# Substitutions in a minibinder against a lipocalin-like protein

The target is a lipocalin-like domain-containing protein from Gemmatimonadota.

Target sequence: MNVHRVASHAAAWCGVVALVGCAKADNKADSAAAVSAASTPATTTTAAATMPAPIALADVAGTWKVRAVPTSGSDTAATETTLTATSTTEGWSTKFANGLVVPQKVTVAGDSIVTESAAPYKSVRRKGVTVTTRGVYRKEGDKLVGTVTAHYTVKGPDSVVVLRSEATKQP

Starting binder sequence: SEEEILEEIEELKEKMEELKEELKEAVKNSDSEELKDLLEDIKQNYNSFLYFKKQGSIKMSLEDYQEQFDDIYEEFLEIMKELQ

Computed backbone of the complex, before any changes:
């Protein structure tokens, strides 16, 4: 087995036609106001009045080094990957250390980016098992911080793993 | 140039298709678990490449797919040499 890099430069080219479906569409089935009002009936402050601005994909476009650590279970080893992010919801991928490239479906949900593996893929952590993943990230300073949920195609309690994930933008 | 990149995309697609067919034939001719695993790798590589090609966004990851193809191809050659 050898690992060689044969690199042909590809010009980064990404369509800016992101569909409007960013979840700014109000994940405000606004029971939230009722929760705030439960403590002080005279004062109802809608949480929506303080909602963070929607995340702008142009601000996250680039290459990110991602470190993900399981939050439970016996296998606490970190997984390090490379996330390719674009200024639209298209062209996103995760590349694993073994070279596997997994396309990501991306949507914007308020201040968060939701990523989903585009199809089941061969797990890097578990030989012979396929997995799908869903991540939710927000920008914290210069980092993306989030949670990834991995769904393995096995039965039992080990079929779902939650990981904490941090991404640092590469130069 | 745009035309050179489009040519690279089509060339890689063809190479992946060829390797996939070669691996299918090799798996038929040998009961090798290594070849079966590698066949699944090229299938996955090809299908995810096609996903981005259909989306019109393959340029973002073209180099990554070329690198993965090269790794799979080199491993194929090594396995076939050992089976001689």
């Amino acid at each position: 087995m050898n690992v060689h890099r044969v690199a042909s430069h590809a010009a980064a080219w990404c369509g800016v036609v992101a569909l409007v479906g960013c979840a700014k569409a109000d994940n405000k089935a606004d029971s939230a106001a009722a929760v705030s009002a439960a403590s002080t009936p005279a004062t109802t402050t809608t949480a929506a009045a303080t909602m963070p601005a929607p995340i702008a994909l142009a601000d996250v476009a680039g290459t990110w080094k991602v470190r993900a650590v399981p939050t439970s279970g016996s296998d606490t080893a970190a997984t390090e990957t490379t996330l390719t992010a674009t200024s639209t919801t298209e062209g996103w991928s995760t590349k694993f250390a073994n070279g596997l490239v997994v396309p990501q479906k991306v949507t914007v949900a308020g201040d968060s980016i939701v990523t989903e593996s585009a199809a089941p893929y061969k797990s890097v952590r578990r030989k012979g098992v396929t997995v799908t993943t869903r991540g939710v990230y927000r920008k914290e300073g210069d980092k993306l911080v989030g949670t990834v949920t991995a769904h393995y195609t096995v039965k039992g309690p080990d079929s779902v793993v939650v990981l904490r994930s941090e991404a640092t933008k590469q130069p | 140039s745009e035309e050179e990149i489009l040519e690279e995309i089509e060339e890689l697609k063809e190479k992946m298709e060829e390797l996939k067919e070669e691996l299918k034939e090799a798996v038929k001719n040998s009961d090798s678990e290594e070849l079966k695993d590698l066949l699944e790798d090229i299938k996955q590589n090809y299908n995810s490449f096609l996903y981005f090609k259909k989306q019109g966004s393959i340029k973002m990851s073209l180099e990554d797919y070329q690198e993965q193809f090269d790794d799979i191809y080199e491993e194929f050659l090594e396995i076939m040499k050992e089976l001689q």

All structures and effects on binding described here are computed predictions, with no experimental measurement behind them.

1. The first variant changes Gln55 to Asn in helix 2 of the binder. Gln55 rests against Glu90 in a target loop and forms a hydrogen bond with the backbone of neighbouring Gly91. The substitution is predicted to weaken binding greatly, and no reliable bound arrangement emerges. Asparagine keeps the amide but is one methylene shorter, so it may fail to reach the loop. The starting design remains the running best.

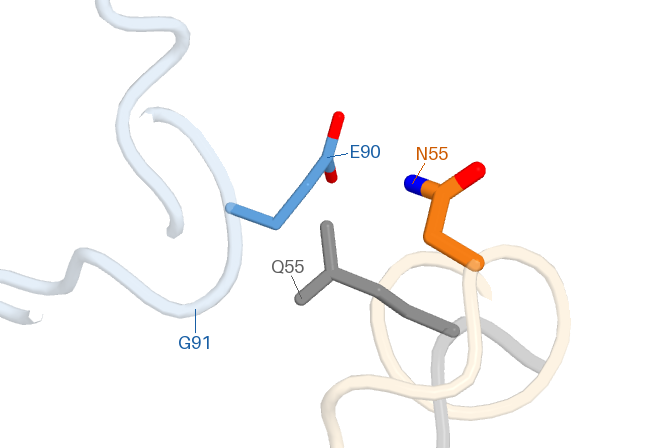
Gln55 to Asn is shown near target Glu90 and Gly91, with the old side chain in gray, the new one in orange and target residues in blue. These views use one predicted model apiece and draw its polar contacts as dashes; some don't hold up in repeat predictions, and the text doesn't count them.

2. Two substitutions are made together in helix 2, Ser48 to Val and Tyr51 to Lys. Both original residues lie against Pro103 on a target strand, and Tyr51 also touches Ala118 in a loop. The pair is predicted to weaken binding severely, leaving the complex too uncertain for new contacts to be assigned. Valine may crowd a spot suited to serine, and lysine replaces a flat ring with a flexible, charged chain beside nonpolar residues. Either could be responsible, and neither is kept.

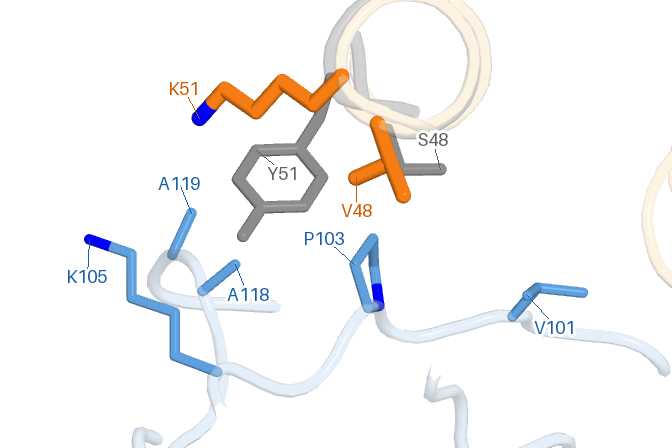
Ser48 to Val and Tyr51 to Lys are shown near target Val101, Pro103, Lys105, Ala118 and Ala119, with the variant overlaid on the earlier design's pose.

3. In helix 3, the binder's Ser61 is hydrogen-bonded to Ser93 on a target strand. Changing Ser61 to Phe is predicted to weaken binding by a wide margin, and the variant cannot be placed on the target with confidence. Phenylalanine has no hydroxyl and is much larger, so a likely explanation is that its ring does not fit where the helix approaches the strand. The serine stays.

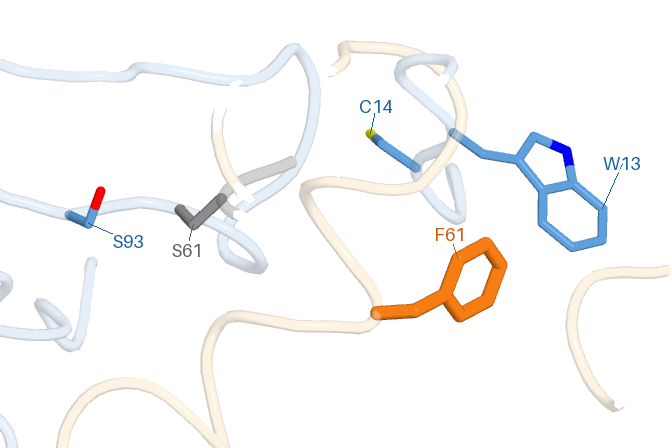
Ser61 to Phe is shown near target Trp13, Cys14 and Ser93, with the variant overlaid on the earlier design's pose.

4. The next variant changes Gln55 to Met, again at the binder residue that meets target Glu90 and bonds to the Gly91 backbone. A large weakening of binding is predicted, with no dependable model of the complex. Methionine has roughly the reach of glutamine but lacks its amide. Together with the asparagine result, this suggests that the position needs both length and hydrogen-bonding ability. The running best is unchanged.

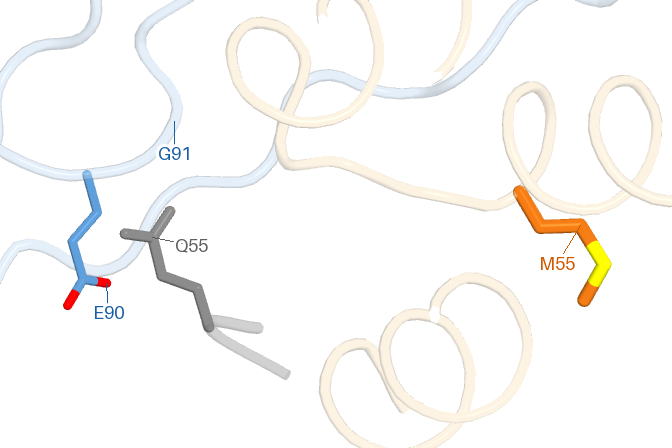
Gln55 to Met is shown near target Glu90 and Gly91, with the variant overlaid on the earlier design's pose.

5. This variant combines Phe52 to Ile in helix 2 with Asp71 to Tyr in helix 3. Phe52 lies across target Gly91, Trp92, Ser93 and Pro103, whereas Asp71 only grazes Asn2 and Val3 at the target's N-terminus. Together the substitutions are predicted to weaken binding. The binder shifts, Ile52 retains only Gly91 and Pro103, Tyr71 brushes target Asn98, and the binder's Met60 gains contact with target Thr84. Losing the broad aromatic face is a plausible cause, although the two effects cannot be separated. Both substitutions are dropped.

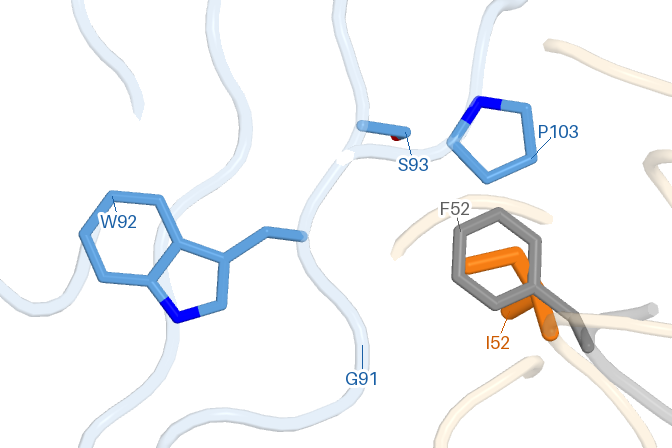
Phe52 to Ile is shown with target Gly91, Trp92, Ser93 and Pro103.

6. Asp71 to Lys, made alone, reverses the charge of the binder residue that lightly touches target Asn2 and Val3. It is predicted to strengthen binding, and the variant becomes the running best. The binder settles somewhat differently, with Lys71 just reaching Asn98 in a target loop, while Ser61 loses its hydrogen bond to target Ser93. These contacts do not explain the gain. They do suggest that the Ser61 bond is dispensable, and that phenylalanine there suffers mainly from its bulk.

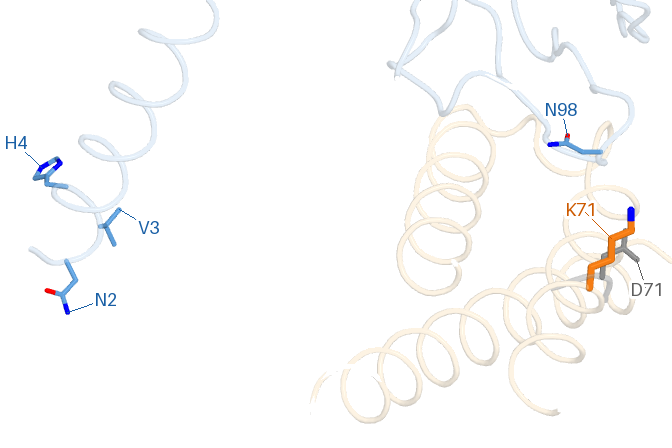
Asp71 to Lys is shown with target Asn2, Val3, His4 and Asn98.

7. In the running best, the binder's Ser48 touches target Pro103 and also forms a hydrogen bond with the backbone of Val101. Ser48 to Glu is predicted to weaken binding sharply, and no trustworthy bound structure results. A longer, charged side chain probably cannot be accommodated so close to the strand, where its carboxylate would also lose access to water. Ser48 is retained.

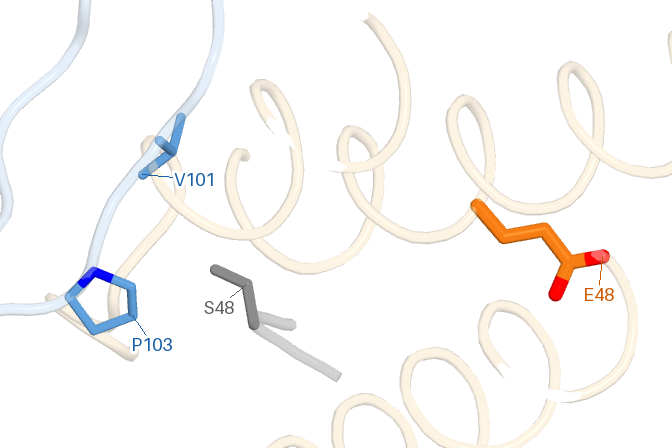
Ser48 to Glu is shown near target Val101 and Pro103, with the variant overlaid on the earlier design's pose.

8. Tyr51 to Phe removes the hydroxyl from a binder ring that now contacts target Pro103, Lys105 and Ala118. Predicted binding is essentially unchanged. Phe51 touches the same residues, which suggests that the ring does the work, as is common where aromatic side chains meet proline and other aliphatic groups. With no gain from the change, the running best keeps Tyr51.

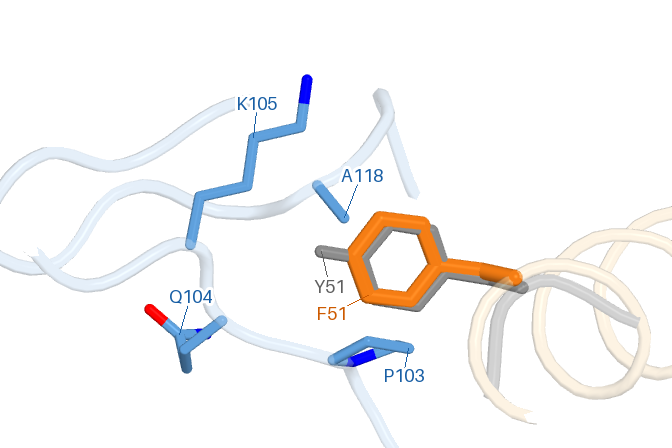
Tyr51 to Phe is shown with target Pro103, Gln104, Lys105 and Ala118.

9. Lys71 to Leu places a nonpolar side chain where the binder makes glancing contact with target Asn98. The substitution is predicted to leave binding about the same. Leu71 is similarly peripheral, and the binder's Gln44 loses its packing against target Lys122. Since leucine serves as well as lysine, the earlier gain may owe more to removing aspartate than to adding a positive charge. Lys71 is carried forward.

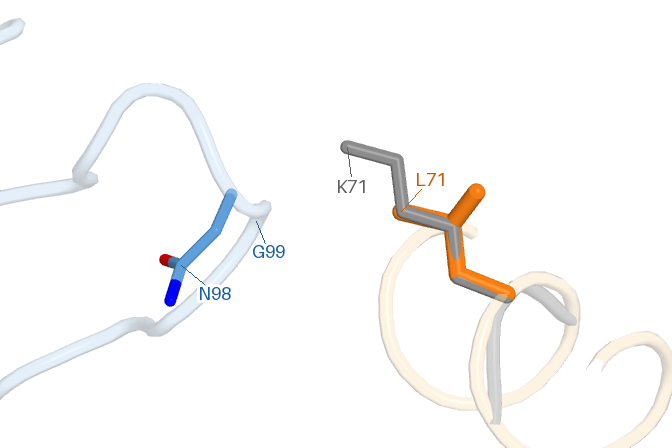
Lys71 to Leu is shown near target Asn98 and Gly99, with the old binder overlaid on the new pose.

10. Asp41, in helix 2 of the binder, forms a salt bridge with Lys122 in a target loop. Asp41 to Gly is predicted to weaken binding substantially. Gly41 makes no lasting contact with the target. Loss of the charge pair is a likely cause, and the flexibility of glycine may add to the cost by destabilizing the helix. The variant is set aside.

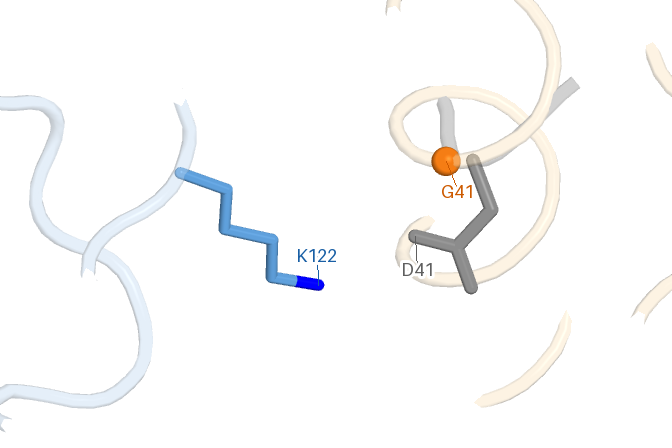
Asp41 to Gly is shown with target Lys122.

11. The binder's Gln68, in helix 3, lies over Gly99 on a target strand. Changing Gln68 to Tyr is predicted to strengthen binding, giving a new running best that also carries Lys71. Tyr68 keeps the Gly99 contact and extends to target Leu100. Because glycine has no side chain, it leaves an open patch of backbone, and a flat ring probably covers that patch and the adjacent leucine better than glutamine does.

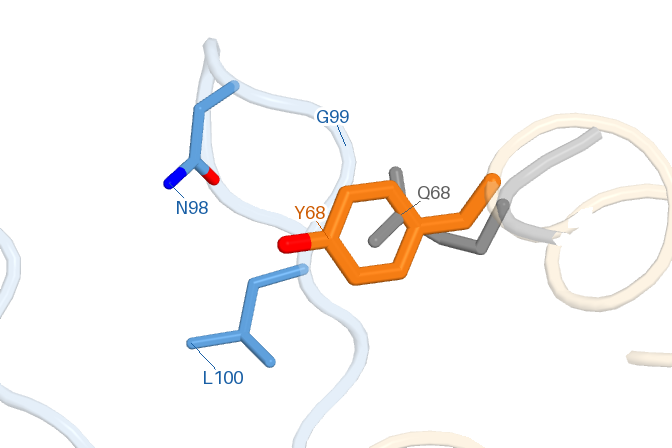
Gln68 to Tyr is shown with target Asn98, Gly99 and Leu100.

12. Ser48 to Ala removes the hydroxyl from the binder residue that touches target Pro103 and bonds to the Val101 backbone. This is predicted to weaken binding greatly. Ala48 still contacts Pro103, but the hydrogen bond is gone. Alanine is small and favours helices, so crowding or poor folding is an unlikely cause. Taken with the glutamate result, this points to a need for a side chain that is both compact and able to bond to the strand. Serine stays in place.

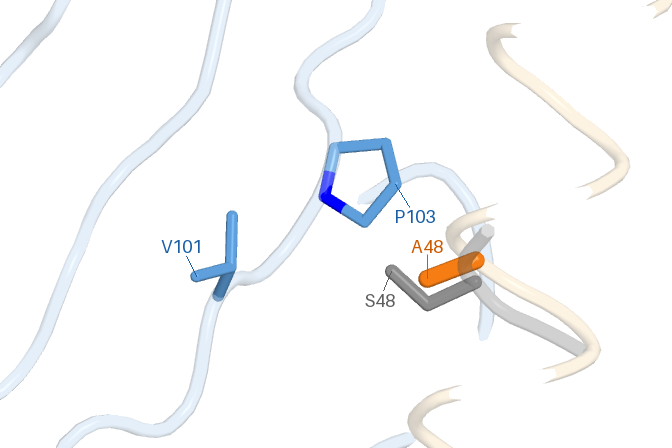
Ser48 to Ala is shown with target Val101 and Pro103.

13. Asp41 to Glu lengthens the binder's salt-bridge partner for target Lys122 while preserving its charge. The variant is predicted to weaken binding, though less than the glycine substitution. Glu41 forms no persistent target contact, and Lys71 loses a hydrogen bond that it makes to the target's Asn98 backbone in the running best. Negative charge alone seems insufficient, perhaps because the extra methylene misplaces the carboxylate. Asp41 is kept.

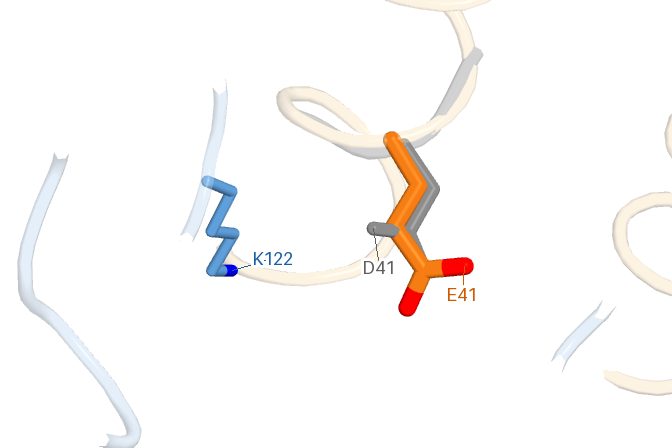
Asp41 to Glu is shown with target Lys122.

14. This variant pairs Lys43 to Glu in helix 2 with Tyr65 to Phe in helix 3. Lys43 has no regular contact with the target, and Tyr65 sits against Val101 on a target strand. The combination is predicted to strengthen binding and becomes the running best, retaining Tyr68 and Lys71. Glu43 also stays clear of the target, and Phe65 keeps the Val101 contact, but the binder shifts and its Glu40 gains a salt bridge with target Lys122. The charge reversal might favour the approach of that lysine, or the less polar ring might seat better against valine. Neither substitution is tested alone, so the gain belongs to the pair.

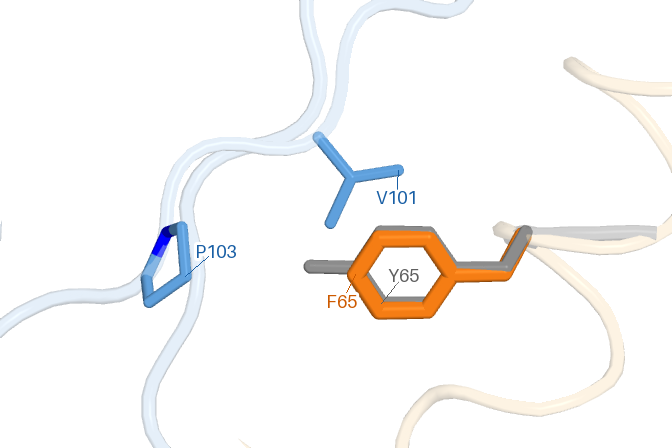
Tyr65 to Phe is shown with target Val101 and Pro103.

15. Gln55 to Ile puts a branched, nonpolar side chain at the binder position that meets target Glu90 and bonds to the Gly91 backbone. Binding is predicted to weaken markedly. Ile55 only skims those residues, the binder moves, and its Phe52 loses contact with target Trp92. Isoleucine lacks both the reach and the amide of glutamine, consistent with the asparagine and methionine results. Gln55, which is retained, may also help hold Phe52 against this loop.

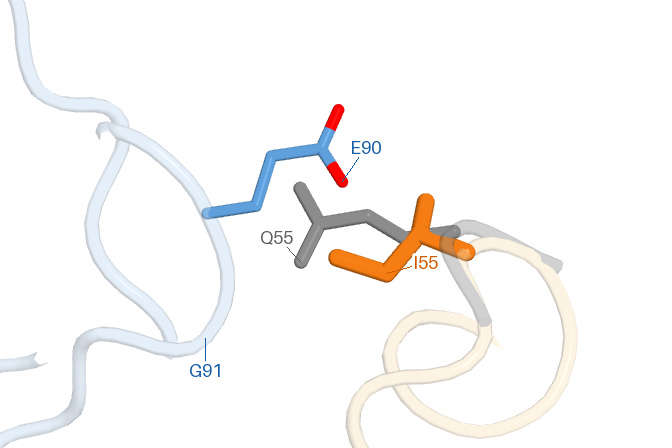
Gln55 to Ile is shown with target Glu90 and Gly91.

16. In helix 3, the binder's Glu67 forms a salt bridge with Lys95 on a target strand. Shortening it, Glu67 to Asp, is predicted to have little effect on binding. The binder shifts, and Asp67 makes no sustained target contact. The bridge appears to contribute little, possibly because the binder's Asp64 also pairs with Lys95. The running best keeps Glu67.

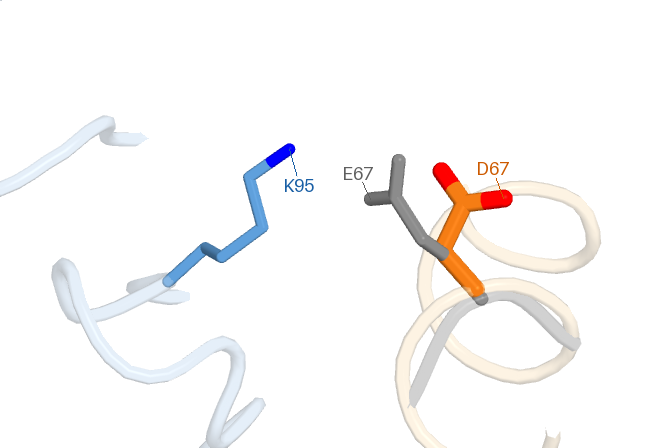
Glu67 to Asp is shown with target Lys95.

17. Asp41 to Ala removes a carboxylate paired with target Lys122, which in the running best also pairs with the binder's Glu40. The substitution is predicted to weaken binding and is not adopted. Ala41 has no stable target contact, and the binder's position changes. Since alanine suits a helix, the loss points to the salt bridge itself, which Glu40 apparently cannot replace. The milder cost than with glycine could reflect better helix stability or help from Glu40.

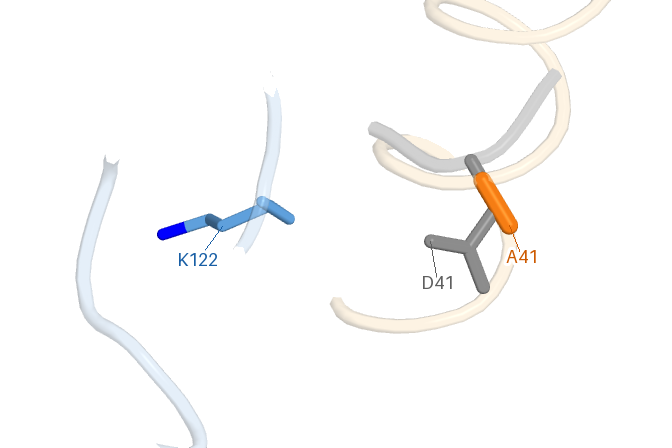
Asp41 to Ala is shown with target Lys122.

18. Glu67 to Ala removes the charge from the binder residue that shares target Lys95 with Asp64. Predicted binding stays at about the same level. The binder shifts, and Ala67 does not engage the target. As with aspartate, losing this bridge has little apparent cost, so salt bridges that look alike in a structure can differ considerably in value. The running best is unchanged.

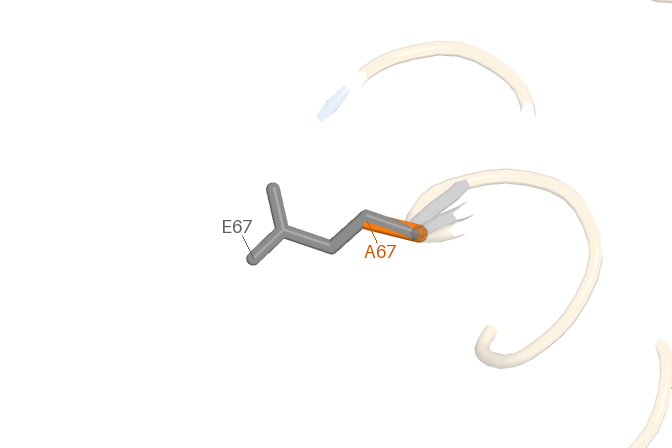
Glu67 to Ala is shown with the old binder overlaid on the new pose, and no target residue is near enough to be drawn.

The best design overall is variant 14, which carries Lys43 to Glu, Tyr65 to Phe, Gln68 to Tyr and Asp71 to Lys. Its interface is modelled with confidence, and it is predicted to bind far more strongly than the starting design.

Final binder sequence: SEEEILEEIEELKEKMEELKEELKEAVKNSDSEELKDLLEDIEQNYNSFLYFKKQGSIKMSLEDFQEYFDKIYEEFLEIMKELQ

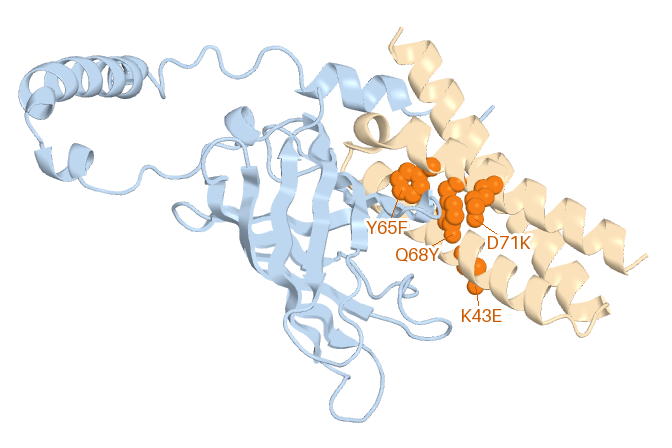
The final complex is shown with the target in pale blue, the binder in pale orange and the side chains that differ from the start as orange spheres.

Against this target, the predictions favour precisely sized polar residues on helix 2 of the binder: Asp41 for target Lys122, Gln55 for the loop at Glu90 and Gly91, and Ser48 beside Val101 and Pro103. The Ser48 hydrogen bond appears in only some models and is absent from the final one, so the preference for serine is firmer than its explanation. The binder's Glu40 and Gln44 also engage Lys122, but are not varied.

The predictions also favour aromatic rings over the target's glycines and nonpolar residues. Binder position 51 accepts Tyr or Phe against Pro103, and Tyr68 covers Gly99 and Leu100. Phe52 across Gly91 to Ser93 and Phe65 against Val101 fit this pattern, although those positions are changed only in paired substitutions, as is position 43.

There is more freedom at binder position 67, which tolerates Asp or Ala with Asp64 present, and at position 71, where Lys or Leu is preferred to Asp. The changes the predictions advise against are a bulky ring at position 61, loss of the small hydroxyl side chain at 48, and replacement of Asp41 or Gln55, even by their closest chemical relatives.